# A nanobody against ComFB, substitution by substitution

A glutamate sits in a loop just past the end of a helix in competence protein ComFB from Paenibacillus ferrarius. It offers a binder both a charged side chain and backbone hydrogen-bonding partners, next to a partly hydrophobic helix face. No nanobody described here was made or assayed, and all structures and binding effects are predictions.

Target sequence, possibly one domain of the protein: MVELLENLEEVLIGDEGVLISLRMGDGLNKGKVEEACTILDKLAIMWSETDSIPKKAVDLFINIYPVLMTSQEHYSEHEAREIMDAADQLMIKVINCVNP

Starting nanobody: QVQLQESGGGLVQAGGSLRLSCAASGRIDSKFVFAWFRQTPGKEREFVAAISLGRGKTLYADSVKGRLTISRGNAKNTVSLQMNVLKPDDTAVYYCAAVHVEEDDDYAYWGQGTQVTVSS

Computed backbone of the complex, before any changes:
Amino acid sequence: MVELLENLEEVLIGDEGVLISLRMGDGLNKGKVEEACTILDKLAIMWSETDSIPKKAVDLFINIYPVLMTSQEHYSEHEAREIMDAADQLMIKVINCVNP
Amino acid sequence: QVQLQESGGGLVQAGGSLRLSCAASGRIDSKFVFAWFRQTPGKEREFVAAISLGRGKTLYADSVKGRLTISRGNAKNTVSLQMNVLKPDDTAVYYCAAVHVEEDDDYAYWGQGTQVTVSS
Repeated sequence: MVELLENLEEVLIGDEGVLISLRMGDGLNKGKVEEACTILDKLAIMWSETDSIPKKAVDLFINIYPVLMTSQEHYSEHEAREIMDAADQLMIKVINCVNP
Repeated sequence: QVQLQESGGGLVQAGGSLRLSCAASGRIDSKFVFAWFRQTPGKEREFVAAISLGRGKTLYADSVKGRLTISRGNAKNTVSLQMNVLKPDDTAVYYCAAVHVEEDDDYAYWGQGTQVTVSS
């Protein structure tokens, strides 16, 4: 059982999760972005010596960037910039989870 | 099946340095992650740093970034924690921990701990 991965799911698509808040028009939840980055760092070290990751992780990962990219179009120029900065930050962390 | 032995603890003045070492014995391969944790009386164990044995990827707690460095040691199956610019708040028992990432989801092997005391 991967408790970290369940926590990541909650932070991204759970109540007030990063992706949910953006979709509902509630803006970027910066606190949950920080939590997601922390969880991703932990997952990257735990998966550093494996050749595979769970399908649930892949499902979460492939939705992060598209959701942020489409959502930023519905926000002010300032908020859109913050959303894209978060997308870049999260993508760096995701890459560290899947790189050999 | 895996045993961990810490060494290098002791008394040091604030601003000083210490180098902790963790030696692992038993069946060790490149699928292991090693970590340091610390604990003060009355508090839960706190994560300090981790390193993957094969690729050498590292993770640090925010509270120790820039001051503490985890590395693979010169001897086989050893891990070191270089501790610089030590503060009284760094006083704790430091534990080495290990996990085989294909067998467990959390650290399964623990050392006995080594005391680090930082005086002002």

Numbering is sequential along each chain, with no antibody scheme. Each mutant was built from, and compared with, the best design so far, called the incumbent.

## CDR2 and the target's Glu49 loop

The first substitution was S52L, in CDR2, where the serine hydrogen-bonded to target Ser48 and Glu49 and packed against the latter. The modelled interaction got much weaker, and no reliable pose emerged. Leucine cannot form those side-chain bonds and probably crowded the loop.

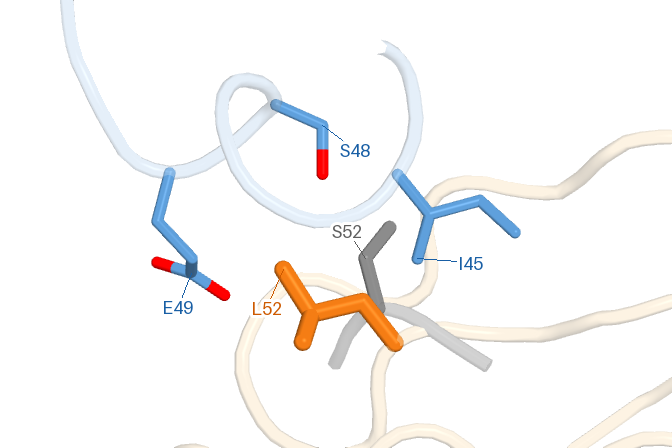
S52L beside target Ile45, Ser48 and Glu49, with the old side chain gray, the new one orange and target residues blue. Dashes in these pictures mark polar contacts in a single prediction; the description keeps to bonds found in a majority of the models.

R55K replaced a CDR2 arginine that lay against target Glu49 and bonded to it through its own backbone. This was predicted to be harmless, though no advance, so arginine stayed. Lysine kept both contacts and added a hydrogen bond to the target's Ser48 backbone. Another long, positive side chain apparently served equally well here.

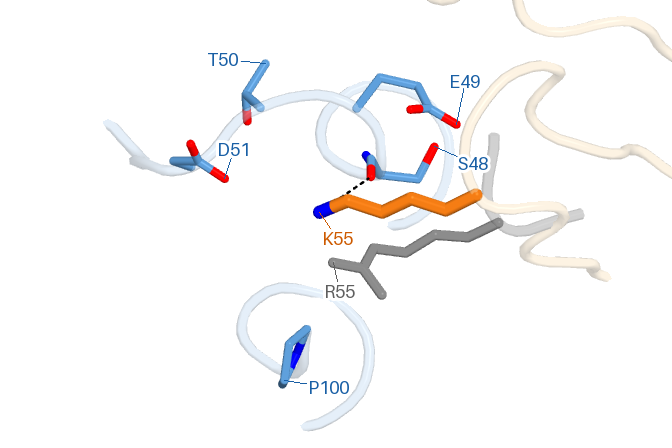
R55K with target Ser48, Glu49, Thr50 and Asp51.

S52G removed the serine's side chain, while Y107R replaced a CDR3 tyrosine resting on target Met46. The pair was predicted to diminish binding, and its placement was uncertain. Either the missing hydroxyl or a charge beside methionine could have been responsible.

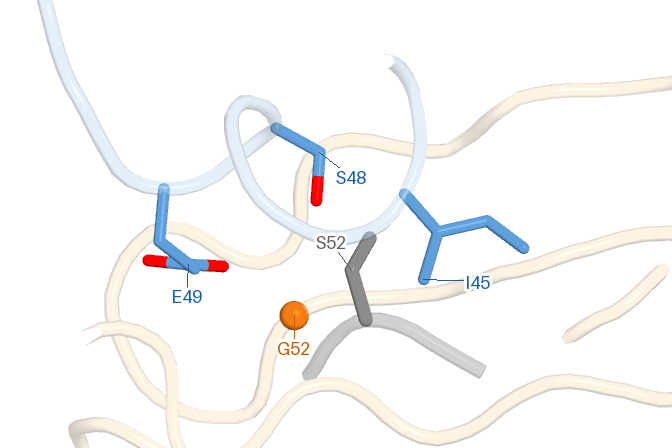
S52G near target Ile45, Ser48 and Glu49.

A50K altered a CDR2 alanine that grazed target Ile45, and came with E102D, at a CDR3 position lacking steady contact. This mutant was far inferior by the computed score and had no convincing pose. A long, charged lysine may have fitted badly against Ile45, although neither substitution was tried alone.

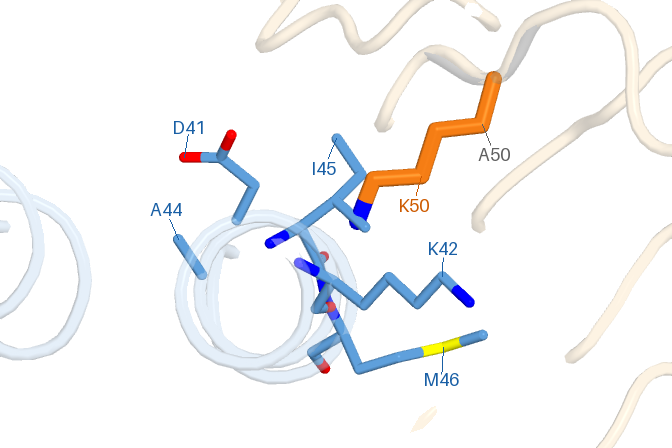
A50K with target Asp41, Lys42, Ala44, Ile45 and Met46.

K57T shortened a CDR2 lysine that lay along target Ser48 and hydrogen-bonded to the backbones of Asn96 and Asn99. The modelled interaction weakened, leaving the pose unresolved. Threonine was probably too short to reach those backbone groups.

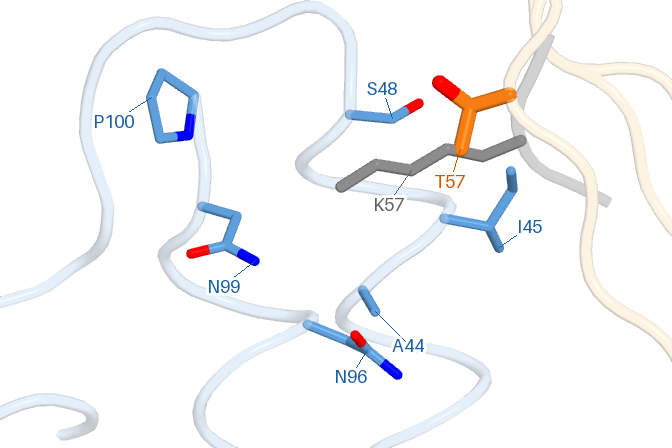
K57T with target Ser48, Asn96, Asn99 and Pro100.

## The Ile45 helix and the adjoining loop

L59I swapped one isomer for another at the end of CDR2, where leucine packed against target Asp41, Lys42 and Ile45. It was predicted to boost binding greatly, and the mutant became the incumbent.

Ile59 sat against target Ala44, Ile45 and Asn96. Elsewhere, binder Phe47 reached Ile45, Arg55 bonded to the Thr50 backbone, and Asp62 formed a salt bridge with Lys93. Binder Ser52 lost its bond to Ser48, and Tyr107 its packing on Met46. Isoleucine branches at the beta carbon, closer to the backbone than leucine, and that shape seems to have let the whole nanobody settle differently.

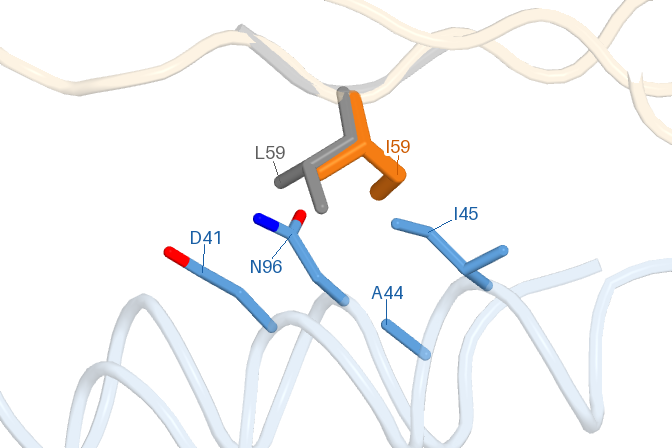
L59I with target Asp41, Ala44, Ile45 and Asn96.

S30R and V33I came together in CDR1, where the serine only brushed target Glu49 and the valine packed against Ile45. They were predicted to be very harmful, and no dependable complex resulted. Both added bulk, so crowding was plausible, but the blame could not be divided.

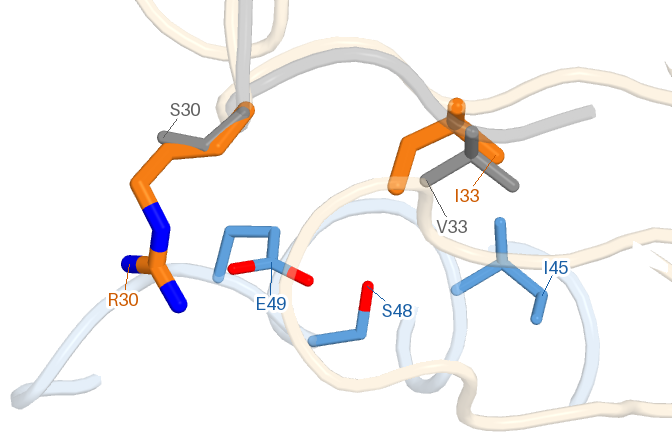
V33I and S30R near target Ile45, Ser48 and Glu49.

S52L returned, now with G56H. In the incumbent, Ser52 bonded to and packed against target Glu49, which its CDR2 neighbor Gly56 scarcely met. Predicted binding fell sharply, with no settled pose. Leucine alone had done similar damage earlier, so this said little about histidine.

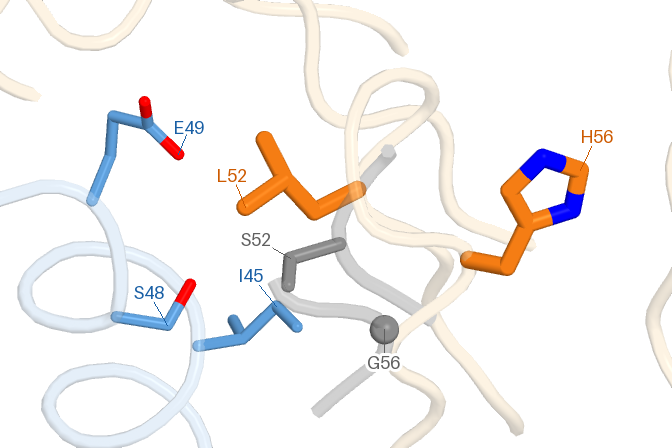
S52L and G56H near target Ile45, Ser48 and Glu49.

R55Y replaced an arginine that now, besides its Glu49 contacts, bonded to the target's Thr50 backbone and formed a salt bridge with Asp51. The modelled interaction became much weaker. Tyrosine retained the Glu49 contacts but lost the other two. Together with the earlier lysine result, this suggested that the acidic loop favored a positive charge here.

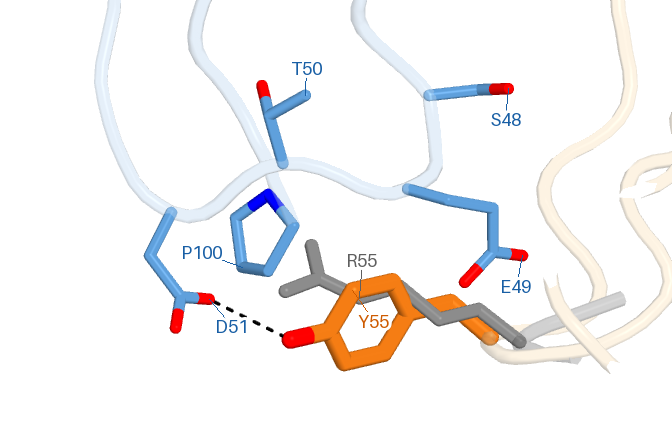
R55Y with target Glu49, Thr50 and Asp51.

## CDR3 near Met46, and CDR2 alongside

D105Q changed a CDR3 aspartate that made only glancing contact with target Met1 and Met46. By the computed score it was far inferior, and it could not be placed reliably. Such light contacts did not explain the loss; the aspartate may have helped shape CDR3.

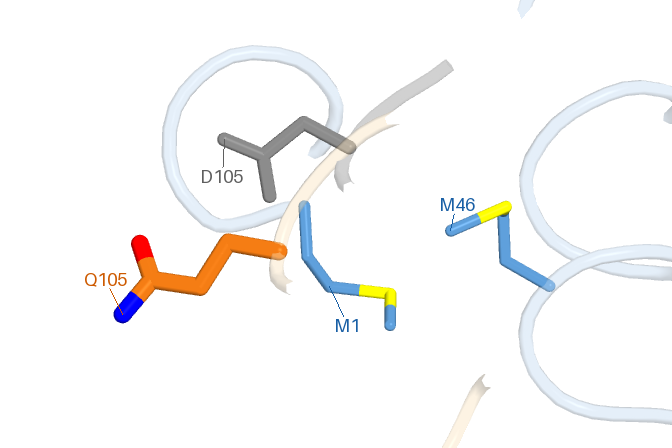
D105Q with target Met1 and Met46.

G56F and D105L put hydrophobic groups at two marginal positions, near target Glu49 and the two methionines respectively. The combination was predicted to diminish binding greatly and gave no trustworthy pose. Losing Asp105 may again have mattered, as may losing a flexible glycine from CDR2.

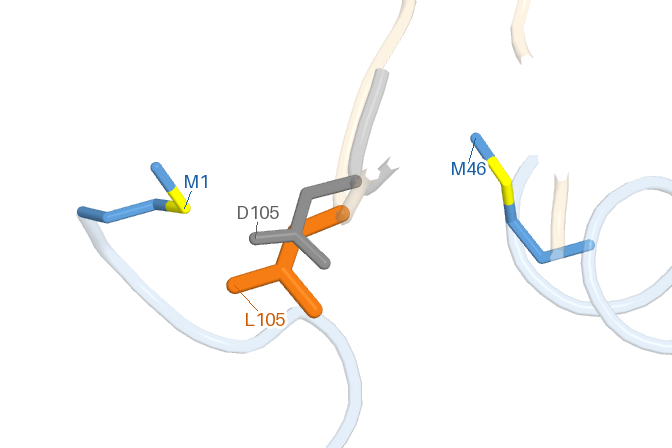
D105L with target Met1 and Met46.

S52R replaced the serine bonded to target Glu49, and I59T the isoleucine against Ala44, Ile45 and Asn96. The modelled interaction was much weaker, with no clear binding arrangement. Arginine may have been too large despite its complementary charge, or threonine too polar for the helix face.

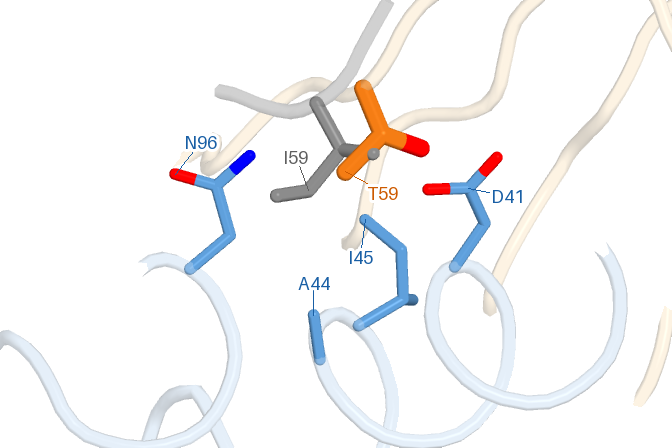
I59T with target Asp41, Ala44, Ile45 and Asn96.

Y107P replaced the CDR3 tyrosine, which at this stage only skimmed target Ile45. The prediction was of substantial harm. Proline made no steady contact, and binder Ile59 no longer packed against Asn96. Proline restricts the backbone and lacks an amide hydrogen, so a distorted CDR3 seemed likelier than the small contact losses to be the cause.

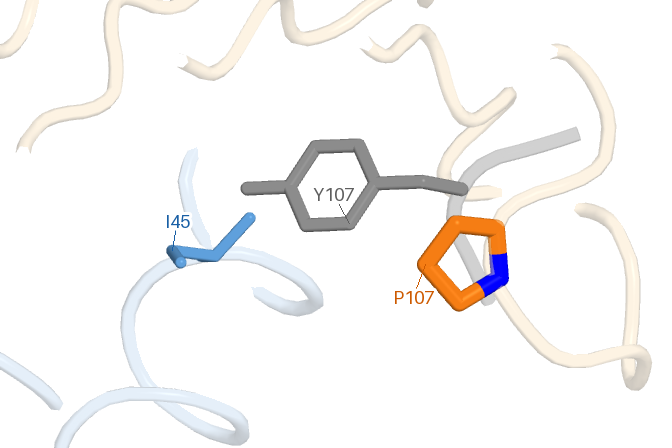
Y107P near target Ile45.

## Binder positions 50, 53 and 59

A50G and L53W changed two CDR2 residues: an alanine now packed against target Ile45, and a leucine at the fringe of Glu49. The modelled interaction got stronger, and this mutant took over as incumbent.

Both new residues met the target only lightly. However, binder Phe47 gained packing against Asp41 and Lys42, and Asp105 made a backbone-to-backbone hydrogen bond with Met1, while Arg55 lost its bond to Thr50. Removing the alanine methyl may have let the helix sit closer to Phe47, but the credit belonged to the pair.

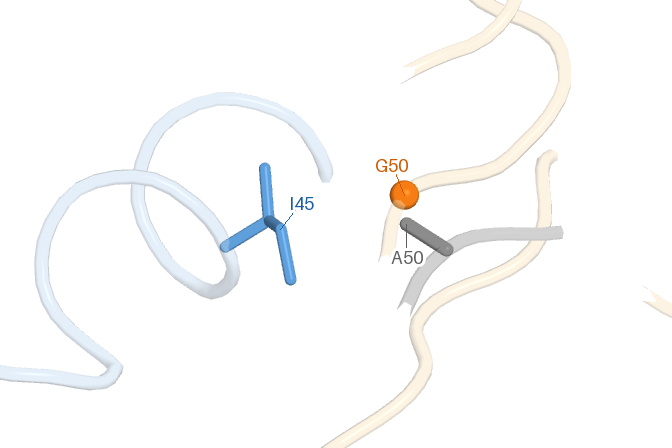
A50G beside target Ile45.

I59K introduced a charge where isoleucine now touched target Asp41, Ala44, Ile45 and Asn96. It was predicted to be very harmful, and no credible pose was found. Even with Asp41 nearby, a flexible, charged chain was apparently a poor replacement for compact hydrophobic packing.

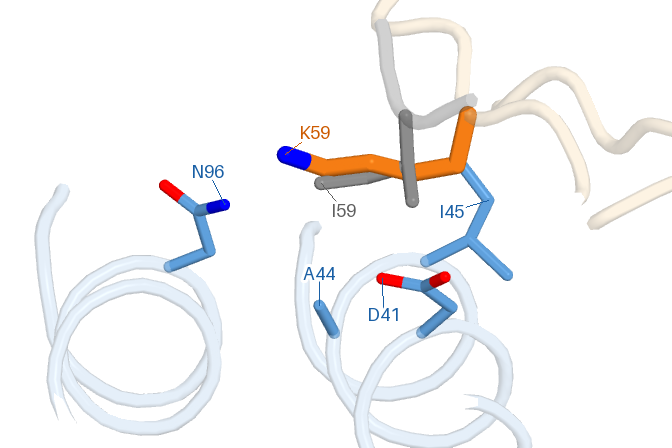
I59K with target Asp41, Ala44, Ile45 and Asn96.

I59V trimmed one carbon from the same isoleucine. Predicted binding was essentially unchanged, and the incumbent was retained. Valine kept target Asp41, Ala44 and Ile45 but gave up Asn96. This suggested that hydrophobic beta branching mattered more than reaching Asn96.

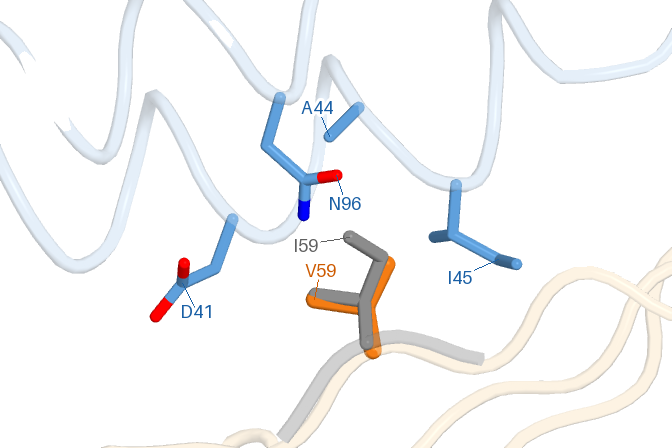
I59V with target Asp41, Ala44, Ile45 and Asn96.

W53L and I59L restored two original leucines, replacing the tryptophan at the edge of target Glu49 and the isoleucine on the helix face. This mutant was far inferior by the computed score.

Leu53 remained peripheral, and Leu59 touched target Asp41, Ile45 and Asn96 but missed Ala44. Binder Phe47 lost Lys42 and Ile45, and Lys31 lost its bond to the Glu49 backbone. New contacts from binder Phe37 to Lys42, Ser52 to Ser48 and Arg55 to Thr50 evidently did not compensate. The result fitted a preference for beta branching at 59, though losing tryptophan may also have contributed.

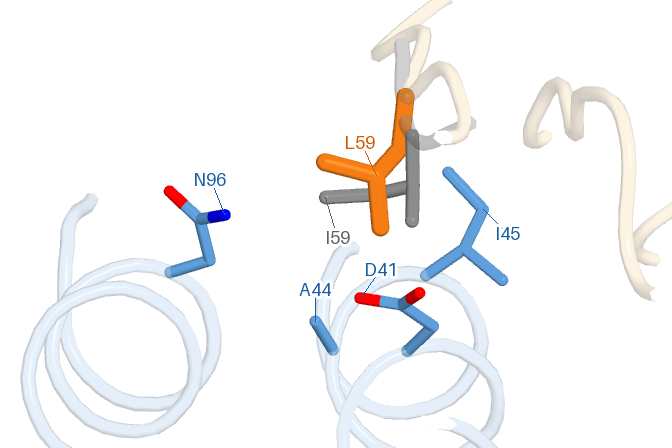
I59L with target Asp41, Ala44, Ile45 and Asn96.

## The CDR3 edge

D106F placed an aromatic ring where a CDR3 aspartate had just brushed target Met46. It was predicted to diminish binding severely. Phenylalanine did pack against target Leu4, Lys42 and Met46, but binder Phe47 lost Ile45, Asp105 lost its bond to Met1, and Tyr107 lost the Met46 packing it had regained. The ring probably made its contacts by displacing more useful ones.

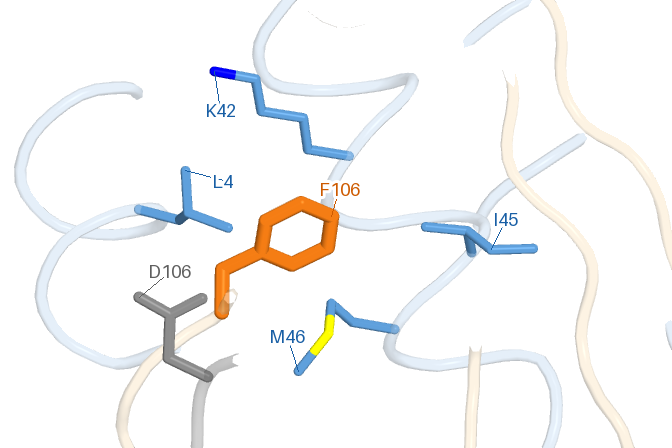
D106F with target Leu4, Lys42, Ile45 and Met46.

## What the site asks of a binder

The best design carried A50G, L53W and L59I. Its modelled interaction was far stronger than that of the starting nanobody, and its interface was predicted with confidence.

Final sequence: QVQLQESGGGLVQAGGSLRLSCAASGRIDSKFVFAWFRQTPGKEREFVAGISWGRGKTIYADSVKGRLTISRGNAKNTVSLQMNVLKPDDTAVYYCAAVHVEEDDDYAYWGQGTQVTVSS

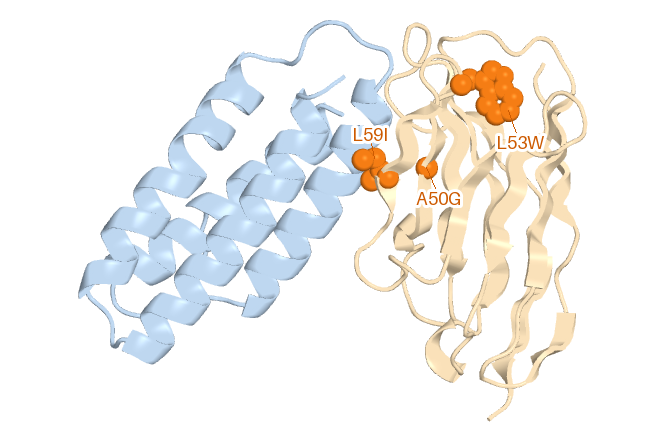
The final complex, with the target pale blue, the binder pale orange and side chains that differ from the start as orange spheres.

On the target's Ile45 helix, the predictions favor a beta-branched hydrophobic residue at binder position 59, either isoleucine or valine. Binder Val33 and Phe47 completed the packing around Ile45, while Val99, Val101 and Tyr107 covered Met46. Gly50 and Trp53 are favored as a pair.

At the target's Glu49 loop, they favor a small hydrogen-bonding serine at binder position 52 and a long positive side chain at 55, within reach of Asp51. Binder Lys31 and Gly54 added hydrogen bonds to Glu49. Toward the target's C-terminus, they favor the long lysine at 57 for the Asn96 and Asn99 backbones, while binder Asp62 paired with Lys93 and Gln89 despite lying near the like-charged Asp41.

The predictions argue against bulk at 52, lysine or leucine at 59, aromatic rings at 55 or 106, and proline at 107. They also favor keeping the aspartates at 105 and 106, whose light contact with the target did not make them safe to replace.